Nanobody binder edits against a bacterial deazaflavin-dependent oxidoreductase

The target is a bacterial deazaflavin-dependent oxidoreductase of the nitroreductase family.

Target sequence: MSDERKPEPPILTEFHEKAKQHVVPDWIVQHLEEYDRDPEAAHYWDGSAFGGHQKTPTLLLTTRGRKTGRLITMPLIYGEDGANYVIVGSKGGAPQNPAWVFNLEADPKVQVQVVRDRFDAVARIAGGEERKRLWEMMVGVYPPYRDYQKRTEREIPVVVLTRA

Starting nanobody, numbered sequentially along the chain: QVQLVESGGGLVQVGGSLRLSCVVSGSNIILSDMGWYRQAPGKRREMVADIPFLGPIFYAGSVKGRFTISRDNAKKTSYLQMNNVKPEDTGVYYCRLHGYREYWGQGTQVTVSS

Predicted structure:
């Protein structure tokens, strides 16, 4: 019947439109494109190709927009805790949580891509002693997180992603 | 090797403007914060402005409304636009690239003359 070899993913189309409106930085669009084209290269998109010493791993998180129902994909720095993936809702210390945190609170069923591994996951926000431990782990992954917490009154959420 | 090279420093009259640039080589800047710091003689190095890879820009109170930081990831460059400069702005201005690792430039002198 029909043979669609390479349709542009709807998520990238939305980011291209948002970049034209200056709603999202161009690098997000570029990172999503690279992750789609060459996930191994995009995974440590922090200077590895130039002999850099940054080792900042990234994954793609897809959440359902709580108001629109549309899927929204974000590239995020991650850490690992056993079989789980850990991400941080820092948004550089902005006073409000990022949209994807609100989305996964409304619908914790998310999609994750780590390099070439694409899977469904269940998201939850860590609390108590678990949050304390994972926060320090994530500061080890990306030290600027400690500065970001100083810049905001909100407790920056630490999110655990478990394969479904 | 990662290198940060500042330019644009020099002598500027009180009330004048100056634009500093910092070009990064040996790394992209996409998942890194870029910042500008300064050090006046006899004082500690202080943060002037910081622009995260994603999130709000942060300014020291003493420069809010007069200085603007920006970045161009494609050119691996951070800019500091200094307007309405004051004698207190005199010092050596350092570019910072911060992520998993931290890198600093060599600094560029800004001197505000009356």

All structures and binding effects here are model predictions, and experiments might show something different.

The first design changes D to S at position 33, in the binder's CDR1. D33 hydrogen bonds to target Y142 and Y148 and rests against Y148. In our computational screen, the edit is predicted to weaken binding greatly. No reliable pose emerges, but serine is shorter and uncharged, and probably cannot reach the tyrosines as the carboxylate does.

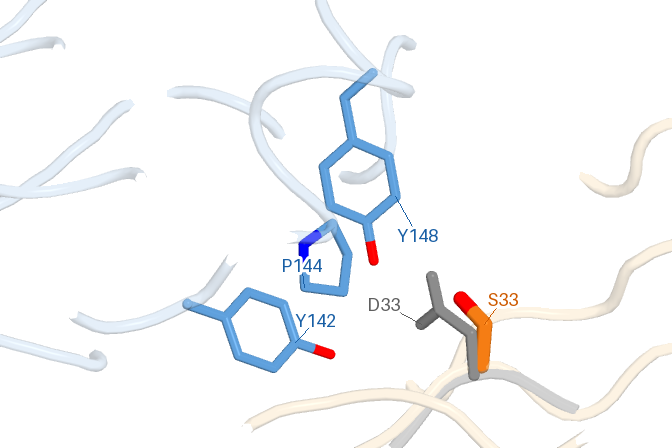
D to S at position 33, overlaid on the parent pose near target Y142 and Y148, with the old side chain gray, the new one orange and target residues blue. Here and below, any dashes link polar atoms that lie close in one sampled model; the discussion ignores those that don't recur across predictions.

The next design changes L to P at position 31, L to I at 54 and Y to F at 100. L31 touches target W27 and T56, L54 touches target P25 and I28, and Y100 lies against target Q54. Together the edits are expected to weaken the complex severely. The binder cannot be placed with confidence. Proline may disturb the backbone hydrogen bond between position 31 and target Y142, though no edit can be singled out.

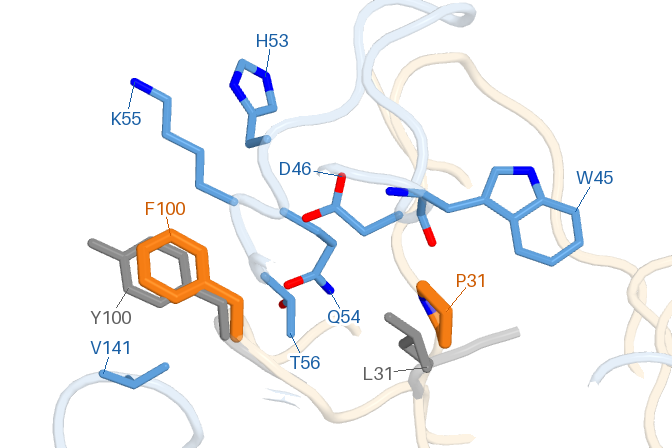
Y to F at position 100 and L to P at 31, overlaid on the parent pose near target W45, Q54 and T56.

In CDR2, P56 sits against target G92 and A94. Engineered into the parent sequence, P to K at position 56 loosens predicted binding sharply. There is no dependable pose, but a long, charged chain may fit poorly where a compact ring meets this target loop.

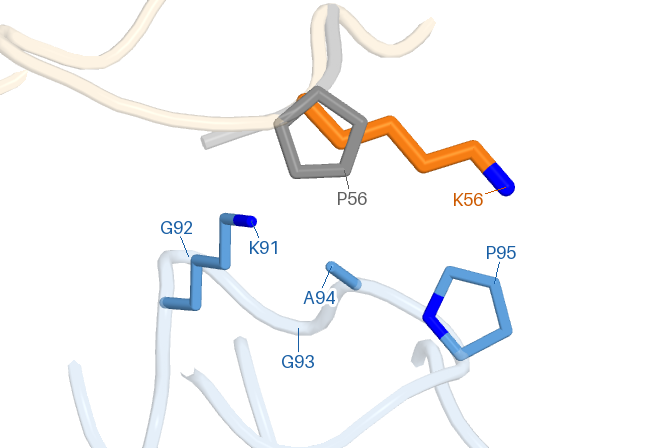
P to K at position 56, overlaid on the parent pose near target K91, G92 and A94.

Another design combines F to Y at position 53, P to G at 56 and H to W at 98. F53 contacts target W27, I77 and Y142, P56 contacts target G92 and A94, and H98 covers target P143 and P144. The screen predicts weaker binding. Y53 stops packing against target W27, G56 trades its packing for a backbone hydrogen bond with target K91, and W98 adds contact with target D147. Losing the proline ring may outweigh the gains, but the edits are not separated here.

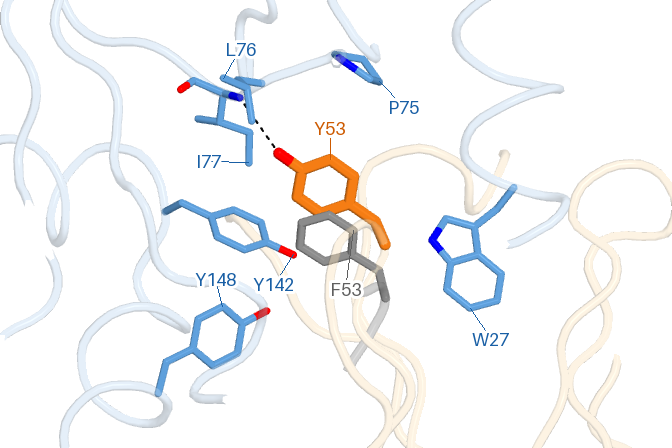
F to Y at position 53, with target W27, I77 and Y142.

G to M at position 99 alters a CDR3 residue that only grazes target Q54, Y142, P143 and P144. The edit is expected to leave the complex much weaker. No convincing pose is found, possibly because there is no room for a side chain.

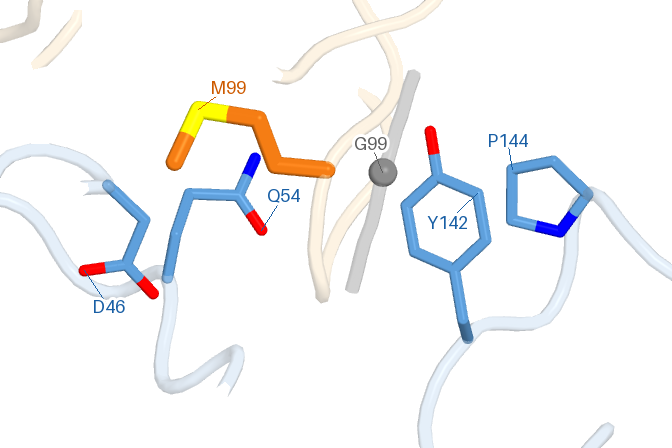
G to M at position 99, overlaid on the parent pose near target Q54, Y142 and P144.

G to V at position 99 puts a shorter, branched residue at the same lightly contacting site. Built into the parent sequence, it greatly loosens modelled binding. The pose is again uncertain. Both substitutions suggest that glycine matters for its small size or for the backbone shapes it allows.

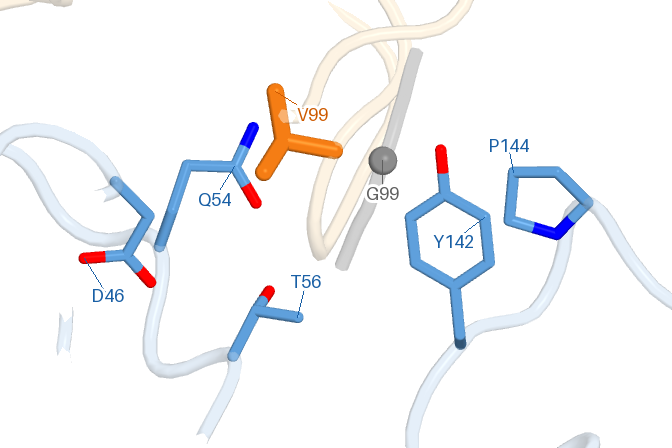
G to V at position 99, overlaid on the parent pose near target Q54, T56 and Y142.

Still working from the starting sequence, the next design changes I to R at position 30, L to F at 54 and H to F at 98. I30 lies against target W27 and W45, L54 against target P25 and I28, and H98 against target P143 and P144. In the screen, the combination is predicted to strengthen binding greatly, and it becomes the parent sequence.

R30 keeps contact with target W27 and adds a hydrogen bond to target H31 and a salt bridge to target E34. F54 retains leucine's contacts, including a backbone hydrogen bond with target G92, and also reaches target W27, M74 and K91. F98 stays on the target prolines, whose rings suit a nonpolar aromatic face. Broader packing and new polar bonds could both contribute, so the credit belongs to the set.

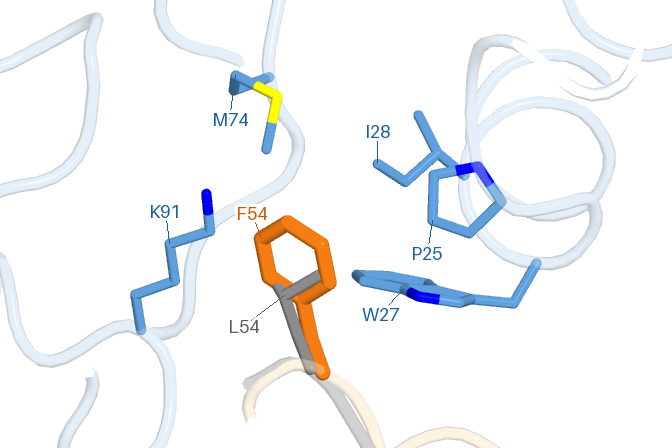
L to F at position 54, with target P25, W27, I28, M74 and K91.

P to N at position 52 replaces a CDR2 residue that now touches target G92 and Y148. This is expected to weaken the complex substantially. N52 keeps the Y148 contact and hydrogen bonds to the backbone of G92, but binder F54 loses its own bond to that glycine and binder P56 leaves target A94. The proline probably holds the loop in a shape that serves its neighbors.

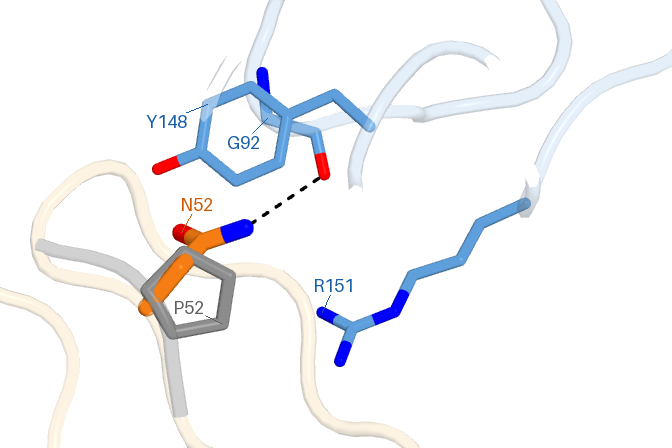
P to N at position 52, with target G92, Y148 and R151.

P to G at position 56 now appears alone, removing the ring that meets target G92 and A94. Introduced into the parent sequence, it markedly loosens predicted binding. G56 again forms a backbone hydrogen bond with target K91, which apparently does not repay the lost packing and rigidity. Lysine at this position also lacks that rigidity.

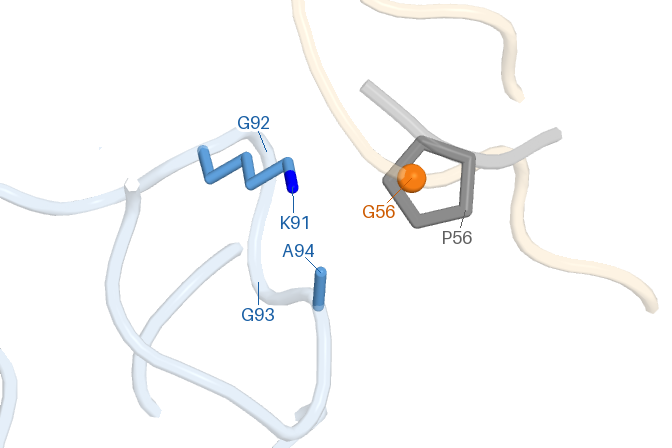
P to G at position 56, with target K91, G92 and A94.

D to L at position 33 replaces the carboxylate that hydrogen bonds to target Y148. The screen predicts far weaker binding. No trustworthy pose results. Leucine is roughly the shape of aspartate, but its side chain cannot accept a hydrogen bond, so filling the space seems insufficient.

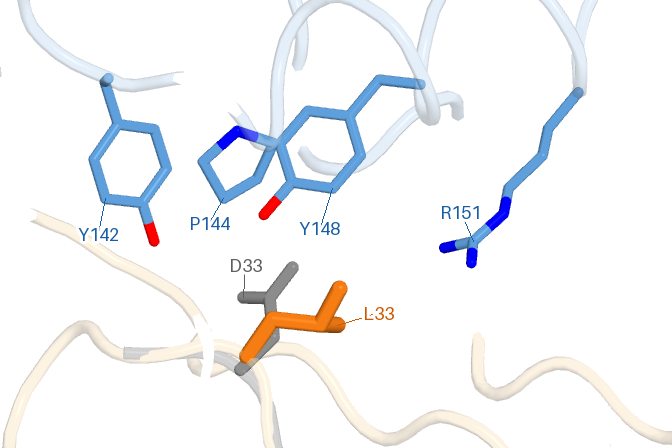
D to L at position 33, overlaid on the parent pose near target Y142, Y148 and R151.

The following design changes R to S at position 30, F to L at 53 and F to I at 58. R30 engages target W27, H31 and E34, F53 touches target W27, I77 and Y142, and F58 rests on target R151. These edits are expected to weaken the complex. S30 makes no lasting contact, L53 packs only against target Y142, and I58 still meets R151. Binder L31 also loses its contacts with target T56 and Y142. The smaller side chains probably cover the surface less well, despite some new contacts nearby.

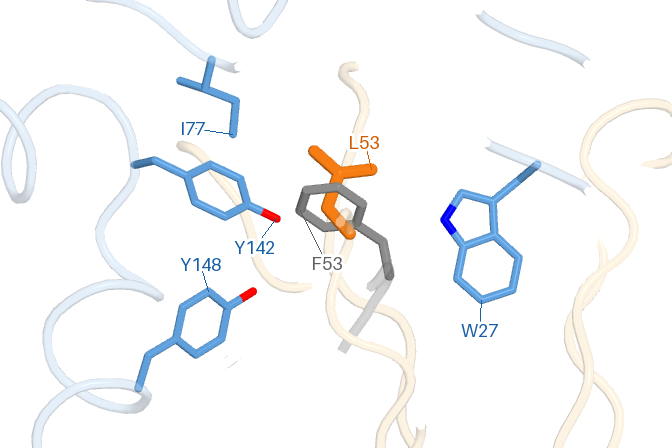
F to L at position 53, with target W27, I77 and Y142.

Next come D to E at position 50, F to A at 54 and G to L at 99. D50 forms a salt bridge with target R151, F54 spans the patch around target P25 and W27, and G99 brushes target Y142, P143 and P144. Engineered into the parent sequence, the edits loosen computed binding drastically. Without a reliable pose the cause is open, although alanine gives up a broad contact surface and leucine may crowd position 99.

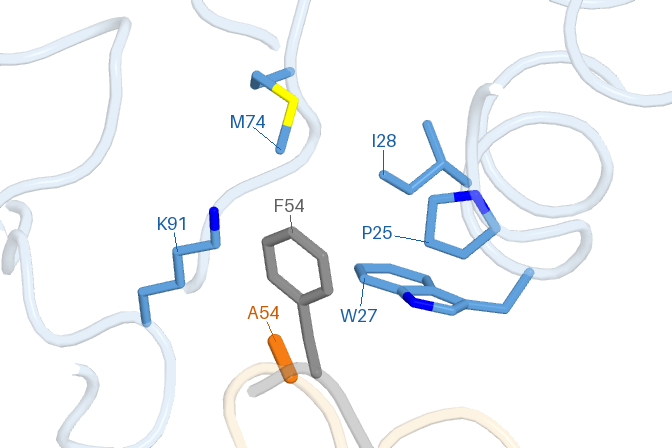
F to A at position 54, overlaid on the parent pose near target P25, W27 and M74.

R to Y at position 101 changes a CDR3 residue in only marginal contact with target Q54. In the screen, it is predicted to weaken binding greatly. Y101 finds no stable partner, and the binder shifts on the target. Arginine may support the loop's shape or the charge balance, but its direct contacts do not explain so large a loss.

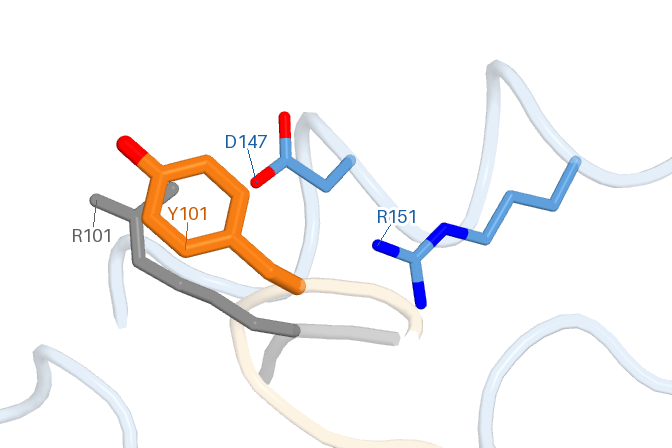
R to Y at position 101, with the parent binder overlaid on the new pose near target D147 and R151.

G to P at position 26 affects a CDR1 residue with no persistent target contact. The edit is expected to weaken the complex. P26 has no persistent contact either, while binder N28 gains one with target D46. The contacts do not account for the result, which may reflect backbone strain.

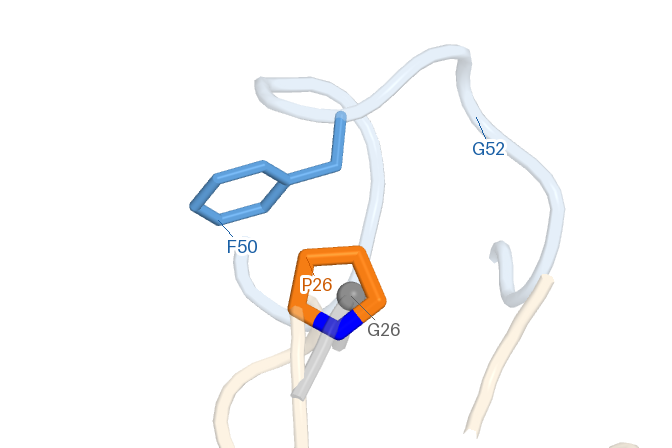
G to P at position 26, with target F50 and G52.

Another design changes S to A at position 32, D to E at 33 and Y to F at 100. S32 skims target Y142, D33 bonds to target Y148, and Y100 leans on target Q54. Placed in the parent sequence, the edits loosen predicted binding considerably. A32 and F100 keep similar contacts. E33 leaves Y148 and forms a salt bridge with target R151, but sits near the like charge of target D147. The lost bond and the repulsion are plausible causes, though this edit is not tested alone.

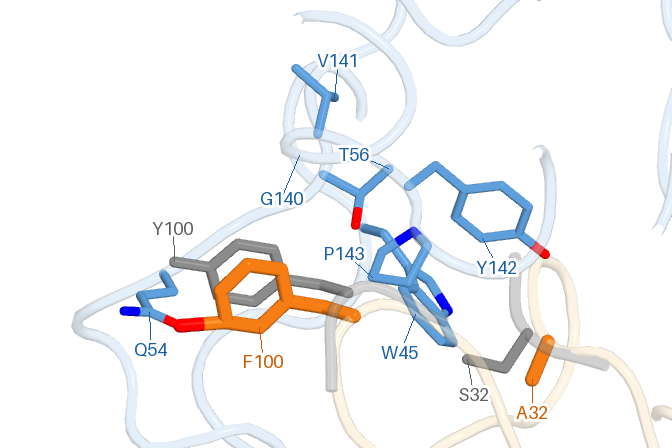
Y to F at position 100 and S to A at 32, with target Q54, T56 and Y142.

F to Y at position 53 now appears alone, adding a hydroxyl to the ring that contacts target W27, I77 and Y142. The screen predicts stronger binding, and this design becomes the parent sequence. Y53 keeps that packing but loses the backbone hydrogen bond to W27. Binder N28 moves from target W45 to D46, binder R30 loses its salt bridge, and binder P52 leaves target G92. These contacts do not explain the gain. The result does suggest that the earlier design containing Y53 suffered from its other edits, although its parent differed.

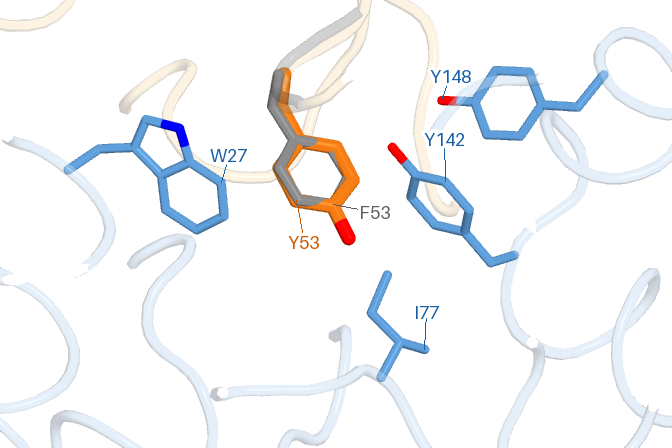
F to Y at position 53, with target W27, I77, Y142 and Y148.

The next design changes D to L at position 50, F to Y at 54 and Y to W at 103. D50 pairs with target R151, F54 now touches target P25, W27 and K91, and Y103 just reaches target H53 and Q54. The complex is expected to be far weaker. No clear pose emerges. Removing the salt bridge is one likely cost, and a hydroxyl at position 54 may suit its largely nonpolar patch poorly.

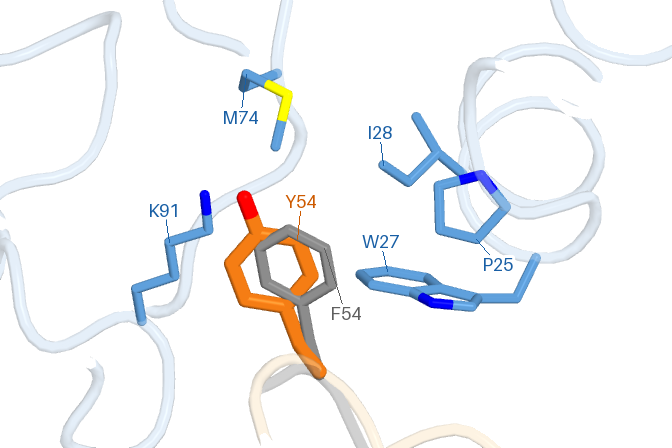
F to Y at position 54, overlaid on the parent pose near target P25, W27 and K91.

S to T at position 32, D to E at 33 and F to W at 58 each enlarge a side chain. S32 lightly touches target Q54 and Y142, D33 bonds to target Y148, and F58 lies on target R151. Built into the parent sequence, the edits loosen modelled binding severely. The pose is unresolved, so crowding is only a guess, but the result agrees with every other design that replaces D33.

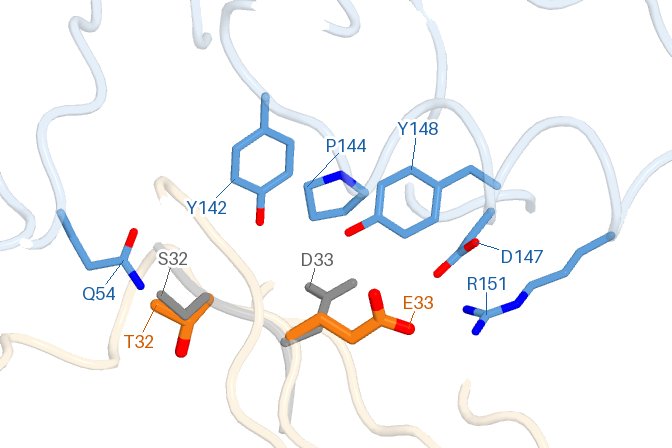
D to E at position 33 and S to T at 32, overlaid on the parent pose near target Y142, D147 and Y148.

The best design overall carries I to R at position 30, F to Y at 53, L to F at 54 and H to F at 98. It is predicted to bind far better than the starting nanobody, with a confidently modelled interface.

Final sequence: QVQLVESGGGLVQVGGSLRLSCVVSGSNIRLSDMGWYRQAPGKRREMVADIPYFGPIFYAGSVKGRFTISRDNAKKTSYLQMNNVKPEDTGVYYCRLFGYREYWGQGTQVTVSS

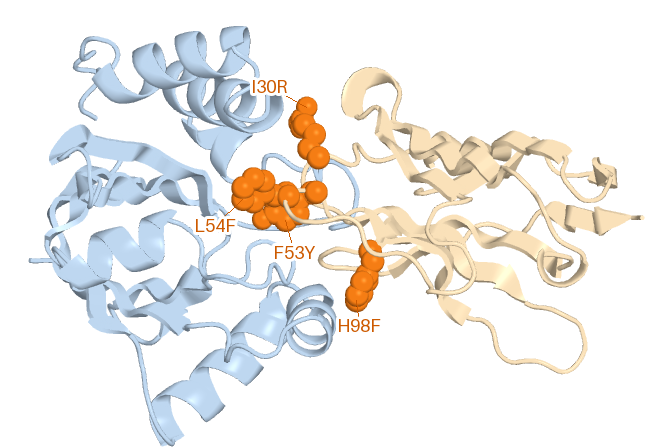
The whole final complex, with the target pale blue, the binder pale orange and the side chains that differ from the start as orange spheres.

The predictions favor aromatic side chains on this target's nonpolar patches: binder Y53 against target W27, I77 and Y142, binder F54 against target P25, W27 and K91, and binder F98 over target P143 and P144. The evidence for F54 and F98 is shared with binder R30. In the final model that arginine lies against target W45 and bonds to its backbone, so its earlier salt bridge appears dispensable. Beside it, binder L31 contacts target W45, D46 and T56.

On the polar side, the predictions favor a short acid at binder position 33 to bond with target Y148. They also support keeping binder D50 and F58 around target R151, although those positions are changed only in combination. Binder P52, P56, G99 and R101 are worth preserving, as is G26 to a lesser degree, probably for loop shape and fit. The edits to avoid are those that add bulk at position 99, replace the aspartate at 33, shrink the CDR2 aromatics, or give up a CDR2 proline, even when a new hydrogen bond appears in its place.